Scientist: The target is a MarR-type helix-turn-helix protein from Leptospirillum ferrodiazotrophum: MNSETRQQQRADNLRQHLLRTSRIINTAIVNGLHQDGFTQLKSTHTVLLSHLDLEGSSLTQIAQRAGITKQAMGRLADELAQLKYIKRTRSQTDKREFIITFTKSGLKLMNQSFQIMEVIEKRCADILGDNNFNRLLNSLQSIENKFSDNPEQ

The starting design is an 88-residue minibinder: MEEEFNRLADKFLKVAKEKGAKNYDLLAKYVKEAKKNFRKAIKAKSGMERRVYRYKTYKFLLETKIEVEDDKELFKIVVKAFKIAMKA

A model of the two together, with the target as the first chain:
């Protein structure tokens, strides 16, 4: 049964702020890419692209990094391959597995996304001030690096 | 870190020249810009300045990668340089 608690109704916790901020930033990236001519890119495609290494990654690795099933990631890979931003090749060490790599068009997309991200970070620094922006990044990185080091209770 | 980045950049250009790469002059331009911006990122006085020069380093490394698309040796060198740049 859904609770009418004050915390649940206001959703003012760390997780909710991270989810809302991530959505705002992701929307800005995709809109910027649309303006630069990548008009068929969807927000869901960034779930794959943000976890794909420059040298390539297995579909299993990308799915694990993104926290979704291999089947769901496979559907995103199919869409991105149809758009010609990625390709897949059979793994040399496990022929049941595919390696996902960027195409030339995919590398151009990634290059442009980094340029858009620079603009977004400057806007965030304008809102927060340079010092607070950098403290925010350092704080998030500390949580990422240390949260799992001592997973008690 | 700057020393290792520069070593990879110099190795890239040496290998590209030995292979007779098309657009060598363009590759040399991009690699030179990547080195310049990486040095500026390392020497930056503020976190925001460092991030600006890191993004410019990424830009020129990815332009370099795009231009060498089918060469596995040159590709591996660019990937290594990119990973160092991500840590700056």
């Amino acid at each position: 049964m859904n609770s009418e608690t004050r915390q649940q109704q206001r959703a003012d916790n760390l997780r909710q702020h991270l989810l809302r901020t991530s959505r705002i930033i992701n929307t800005a990236i995709v809109n910027g890419l649309h303006q630069d001519g990548f008009t068929q890119l969807k927000s869901t495609h960034t779930v794959l692209l943000s976890h794909l290494d420059l040298e390539g990654s297995s579909l299993t690795q990308i799915a694990q990094r993104a926290g979704i099933t291999k089947q769901a990631m496979g559907r995103l890979a199919d869409e991105l391959a149809q758009l010609k931003y990625i390709k897949r090749t059979r793994s040399q060490t496990d022929k049941r597995e595919f390696i996902i790599t960027f195409t030339k068009s995919g590398l151009k997309l990634m290059n442009q996304s980094f340029q858009i991200m620079e603009v977004i970070e400057k806007r965030c620094a304008d809102i927060l001030g340079d010092n607070n922006f950098n403290r925010l990044l350092n704080s998030l990185q500390s949580i990422e690096n240390k949260f799992s080091d001592n997973p008690e209770q | 870190m700057e020393e290792e980045f520069n070593r990879l950049a110099d190795k890239f250009l040496k290998v590209a020249k030995e292979k007779g790469a098309k657009n060598y002059d363009l590759l040399a331009k991009y690699v030179k810009e990547a080195k310049k911006n990486f040095r500026k990122a390392i020497k930056a006085k503020s976190g925001m300045e460092r991030r600006v020069y890191r993004y410019k380093t990424y830009k020129f490394l990815l332009e370099t990668k795009i231009e060498v698309e089918d060469d596995k040796e040159l590709f591996k060198i660019v990937v290594k340089a990119f990973k160092i740049a991500m840590k700056a």

Where do they meet?

Colleague: The binder's third helix lies along a mostly helical target surface, from Lys104 past Phe114 and Glu121 to Leu137. Its fourth helix meets the target loop carrying Leu54 and Glu55. All structures and outcomes here are computed, and no affinity is measured.

Scientist: The first candidate changes binder Arg51 to Asn and Leu62 to Ala. Arg51 forms a salt bridge with target Glu121 and touches Leu137; Leu62 rests against target Leu54, Asn111 and Phe114. Is that harmful or helpful?

Colleague: Very harmful, in the prediction. Asn51 hydrogen-bonds to Glu121 but loses Leu137, and Ala62 reaches only Asn111. Losing a charge pair and hydrophobic contact could both matter.

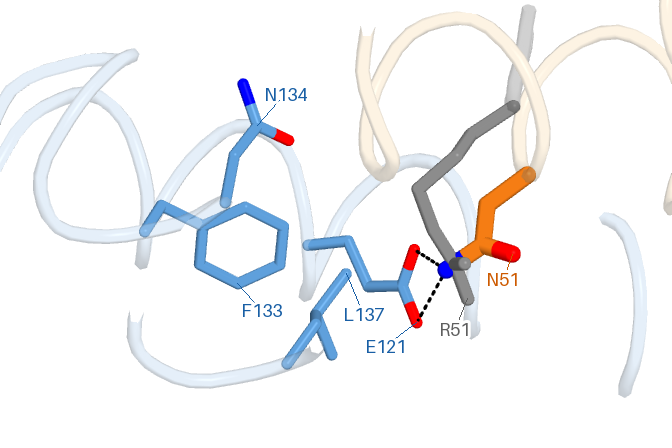
Arg51 to Asn near target Glu121 and Leu137, with the old side chain gray, the new one orange and target residues blue. In every panel, a dashed line is a polar contact in that particular model; the text goes by what most predictions agree on, which may be fewer bonds.

Scientist: Take Gly47 to Arg with Met48 to Leu. Gly47 grazes target Asn134, while Met48 lies against Ala125, Asp130 and Phe133. Should I expect binding to change?

Colleague: Yes, it is predicted to get much worse. Arg47 adds hydrogen bonds to target Asn138 and Gln141, while Leu48 loses Asp130. Branched leucine may fit less well than flexible methionine, though either substitution could be responsible.

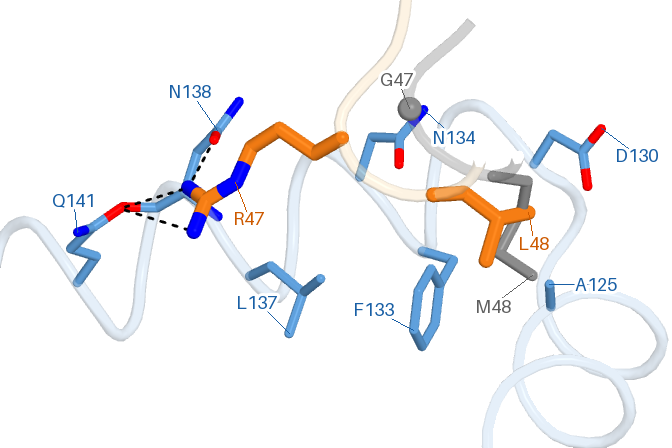
Met48 to Leu and Gly47 to Arg near target Phe133, Asn134 and Asn138.

Scientist: Would Gly47 to Leu with Val52 to Asn hurt the grip? The old residues only brush target Asn134 and Glu118, respectively.

Colleague: Yes, the modelled grip weakens greatly. Leu47 settles against Asn134 and Asn52 still skims Glu118, but binder Met48 loses target Ala125 and Asp130. This end of the helix may sit less snugly.

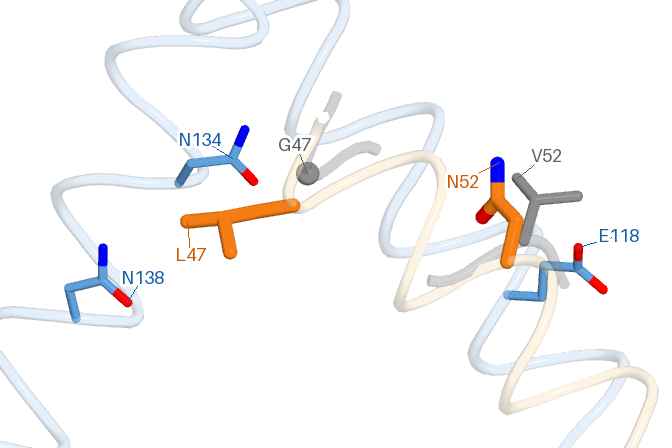
Gly47 to Leu and Val52 to Asn near target Glu118 and Asn134.

Scientist: Now Gly47 to Glu, beside target Asn134, with Tyr58 to Trp, where tyrosine leans on target Phe114. Would that tighten or loosen the grip?

Colleague: Neither, the predictions suggest. Glu47 touches Asn134, and Trp58 keeps an aromatic ring against Phe114. Position 47 apparently need not be glycine.

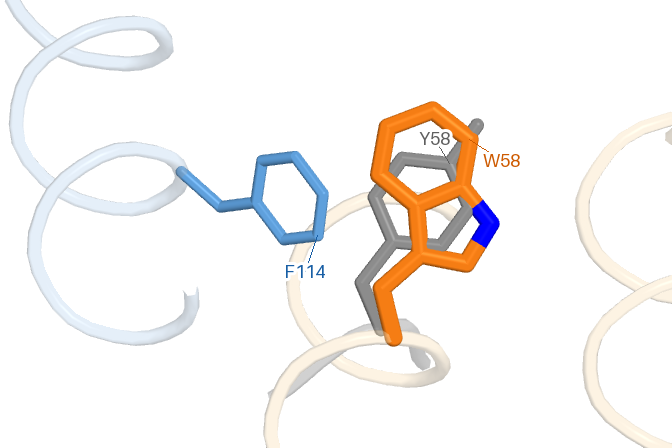
Tyr58 to Trp beside target Phe114.

Scientist: Does Arg51 to Pro with Glu69 to Gln leave binding intact? Arg51 has its bridge to target Glu121, and Glu69, in a binder loop, just reaches target Lys104.

Colleague: No, predicted binding suffers badly, and no reliable arrangement of the complex emerges. Proline cannot form that bridge and tends to disrupt helices, making it the likelier cause, but it isn't tested alone.

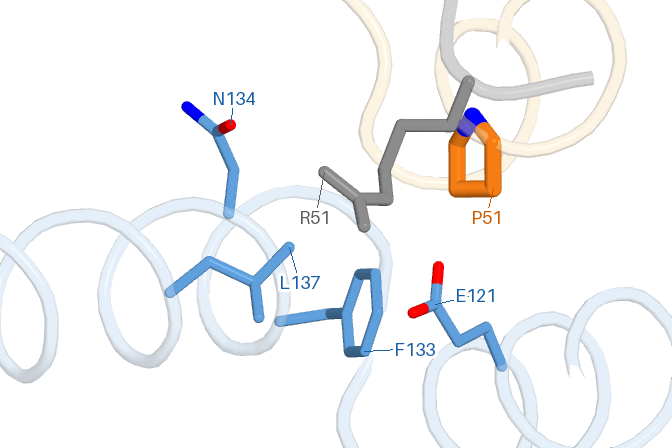
Arg51 to Pro near target Glu121 and Leu137.

Scientist: Consider Leu62 to Gln with Ile66 to Met. Leu62 meets target Leu54, Asn111 and Phe114; Ile66 meets target Lys104, Leu107 and Lys108. Helpful or harmful?

Colleague: The prediction is strongly harmful, with a placement too uncertain to read contacts from. Altering two residues on neighboring helical turns may spoil the hydrophobic packing.

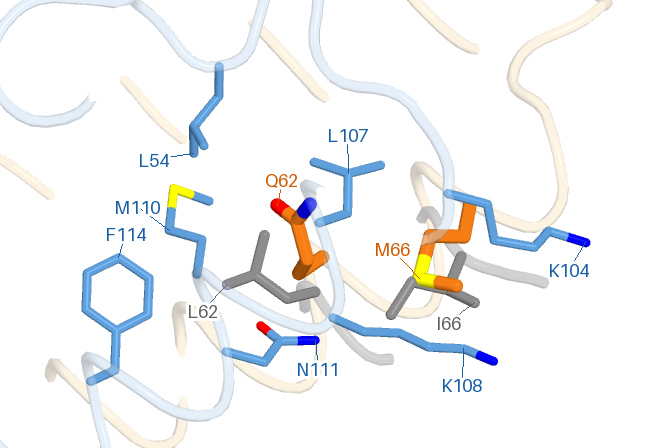
Leu62 to Gln and Ile66 to Met near target Leu107, Asn111 and Phe114.

Scientist: Should I expect Glu69 to Val, on its own, to change binding? The glutamate has only that faint contact with target Lys104.

Colleague: Expect a change for the worse. Val69 reaches target Leu107, but binder Phe75 loses target Glu55. An acid may suit this lysine-bearing edge better than a hydrophobic group does.

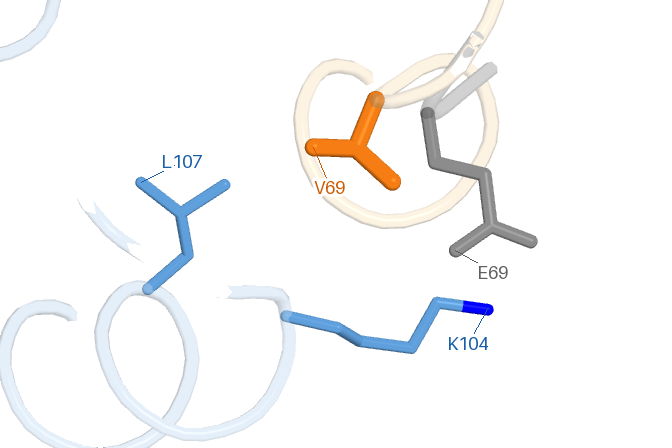
Glu69 to Val near target Lys104 and Leu107.

Scientist: Lys83, in the binder's fourth helix, forms a salt bridge with target Glu55. Would Lys83 to Phe hurt the grip?

Colleague: Yes, predicted binding weakens. Phe83 finds no lasting partner, and binder Val79 loses target Leu54. The charge pair probably helps hold this helix against the loop.

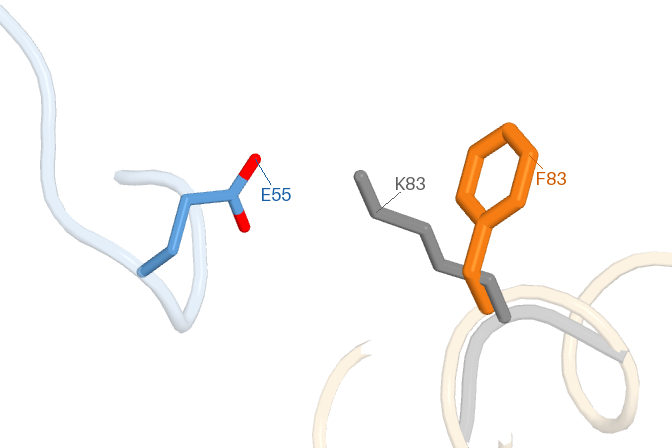
Lys83 to Phe near target Glu55.

Scientist: Suppose Met48 to Leu comes with Val52 to Asn. Met48 covers target Ala125, Asp130 and Phe133, and Val52 skims Glu118. Tighter or looser?

Colleague: Looser, as modelled. Leu48 keeps only Asp130, and Asn52 gains nothing. The lost hydrophobic contacts could explain it, but asparagine also favors helices poorly, and neither substitution appears alone.

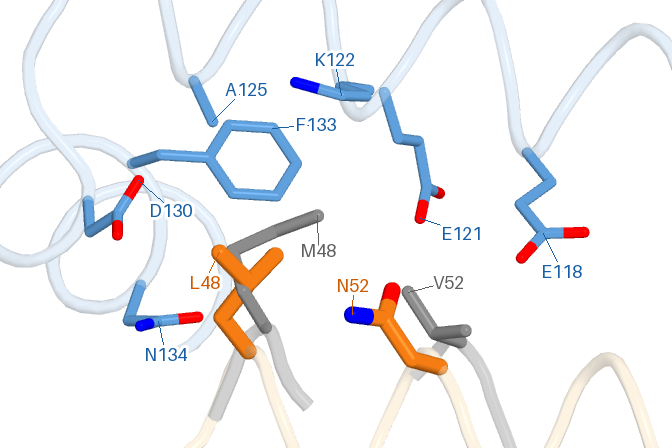
Met48 to Leu and Val52 to Asn near target Glu118, Ala125, Asp130 and Phe133.

Scientist: Does Leu62 to Gln alone leave binding intact? That is the leucine against target Leu54, Asn111 and Phe114.

Colleague: No, it severely impairs predicted binding. Gln62 loses Leu54. Farther along, binder Arg51 trades target Glu121 for Asp130, and binder Met48 loses target Ala125 and Phe133. A long polar side chain here seems to unsettle the whole helix.

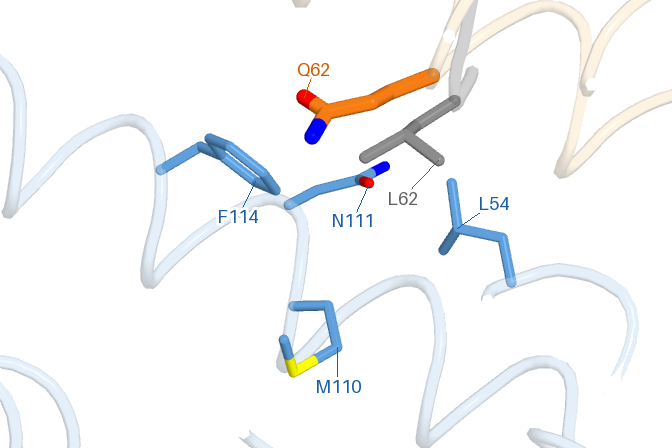
Leu62 to Gln near target Leu54, Asn111 and Phe114.

Scientist: Is Tyr58 to Ile with Val79 to Ala harmful or helpful? Tyr58 touches target Phe114, and Val79 touches target Leu54 and Glu55.

Colleague: Helpful by prediction, so this becomes the best design so far and both substitutions carry forward. Ile58 keeps Phe114, Ala79 keeps Glu55, and binder Met86 now reaches Phe114 too. Smaller side chains may let the fourth helix settle closer, though I can't divide the credit.

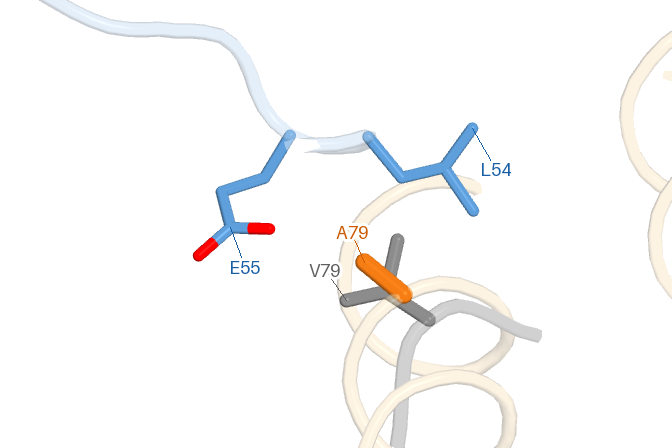
Val79 to Ala near target Leu54 and Glu55.

Scientist: On that design, should I expect Glu49 to Asp to change binding? Glu49 has no consistent contact with the target.

Colleague: Expect it to stay intact. Asp49 makes no consistent contact either and keeps the charge, so the target probably sees little difference.

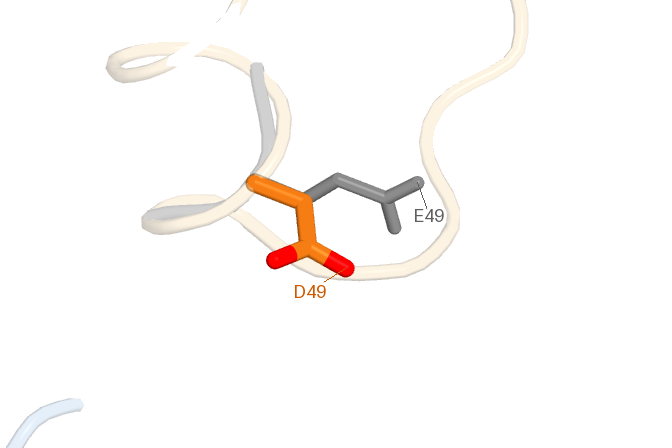
Glu49 to Asp, with no target residue close enough to draw.

Scientist: Would Met86 to Leu hurt the grip, given that the methionine lies against target Phe114?

Colleague: No, predicted binding holds steady. Leu86 makes the same contact, so either hydrophobic side chain seems adequate. Met86 stays.

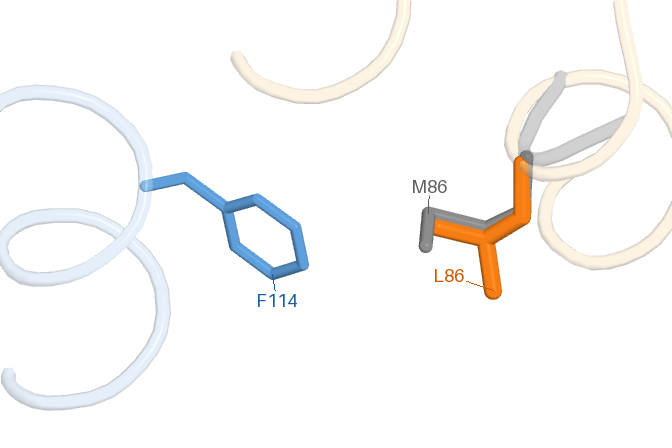
Met86 to Leu beside target Phe114.

Scientist: Binder Lys65 lies against target Leu54 and Leu107. Would Lys65 to Leu tighten or loosen the grip?

Colleague: Tighten it, the predictions say, making this the best design so far. Leu65 touches Leu54, binder Leu62 shifts from Leu54 to target Met110, and binder Glu69 gains target Thr103 and a salt bridge with target Lys87. Removing a charge beside two leucines plausibly suits the patch and frees Glu69 to pair across the interface.

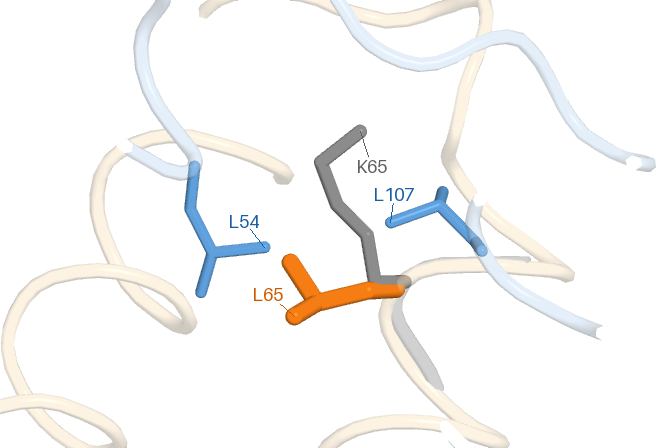
Lys65 to Leu near target Leu54 and Leu107.

Scientist: With Leu65 in place, does Val52 to Glu with Leu62 to Thr leave binding intact? Val52 grazes target Glu118 and Lys122; Leu62 meets target Met110, Asn111 and Phe114.

Colleague: Yes, it is essentially untouched in the prediction. Glu52 only brushes Glu118, and Thr62 keeps Met110 and Asn111 but loses Phe114. Threonine may fit where glutamine did not, or binder Leu65 and Met86 may now cover enough of the patch. Neither substitution is kept.

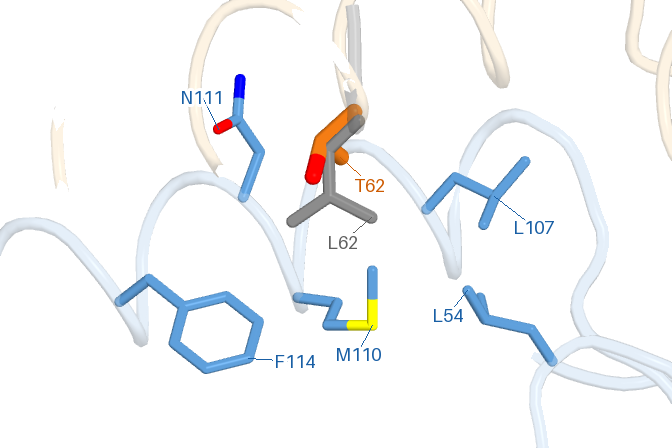
Leu62 to Thr near target Met110, Asn111 and Phe114.

Scientist: Is Gly47 to Asn with Ile58 to Leu harmful or helpful? Gly47 hardly reaches target Asn134, and Ile58 rests on target Phe114.

Colleague: Neither; the computed effect is roughly neutral. Asn47 touches Asn134 and Leu58 retains Phe114, which seems to accept several hydrophobic shapes. The best design so far stands.

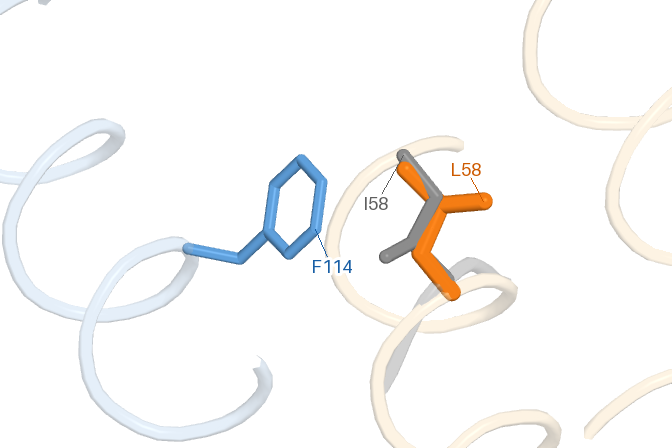
Ile58 to Leu beside target Phe114.

Scientist: Should I expect Glu63 to Met with Ala79 to Tyr to change binding? Glu63 hydrogen-bonds to target Asn111, and Ala79 sits against target Leu54 and Glu55.

Colleague: It is predicted to stay about the same. Met63 loses the hydrogen bond, while Tyr79 touches both loop residues and nearby packing rearranges. The effects might cancel, but position 79 apparently need not be small.

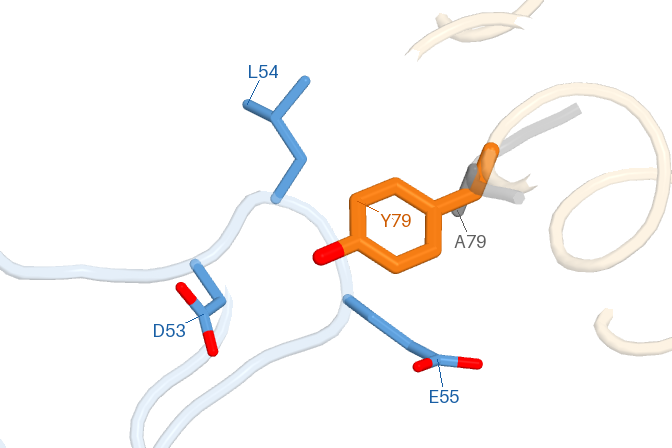
Ala79 to Tyr near target Asp53, Leu54 and Glu55.

Scientist: Which design is best overall?

Colleague: The one carrying Tyr58 to Ile, Lys65 to Leu and Val79 to Ala. Its interface is confidently modelled, and its predicted binding is far better than the starting design's.

Its sequence is: MEEEFNRLADKFLKVAKEKGAKNYDLLAKYVKEAKKNFRKAIKAKSGMERRVYRYKTIKFLLETLIEVEDDKELFKIVAKAFKIAMKA

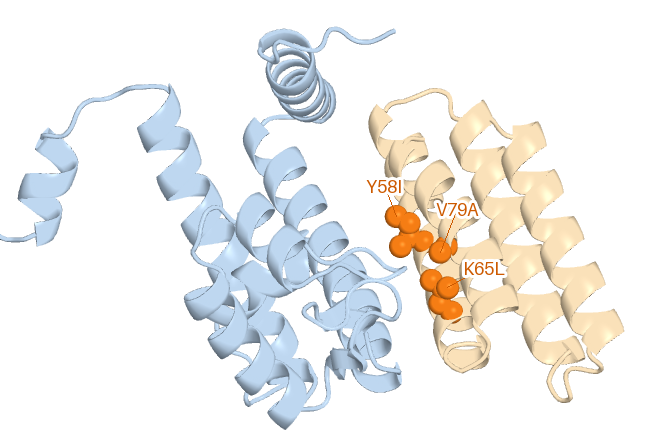
The final complex, with the target pale blue, the binder pale orange and side chains that differ from the start as orange spheres.

Scientist: So what does this target want from a binder?

Colleague: The predictions favor a hydrophobic center with charge pairs around it. Binder Ile58, Leu62, Leu65, Ile66, Phe75, Phe82 and Met86 cover target Leu54, Leu107, Met110 and Phe114, with leucine preferred over lysine at 65. Binder Tyr55, never varied, spans target Phe114 to Glu121, and binder Met48 caps target Ala125 and Phe133.

Around that center, they favor binder Arg51 opposite target Glu121, Lys83 opposite Glu55, and Glu69 opposite Lys87. Binder positions 49, 58, 79 and 86 accept some variety.

They argue against glutamine at binder position 62, valine at 69 and phenylalanine at 83. Replacing Met48 or Arg51, putting asparagine at 52, or putting arginine or leucine at 47 also looks risky, though that evidence comes only from paired substitutions.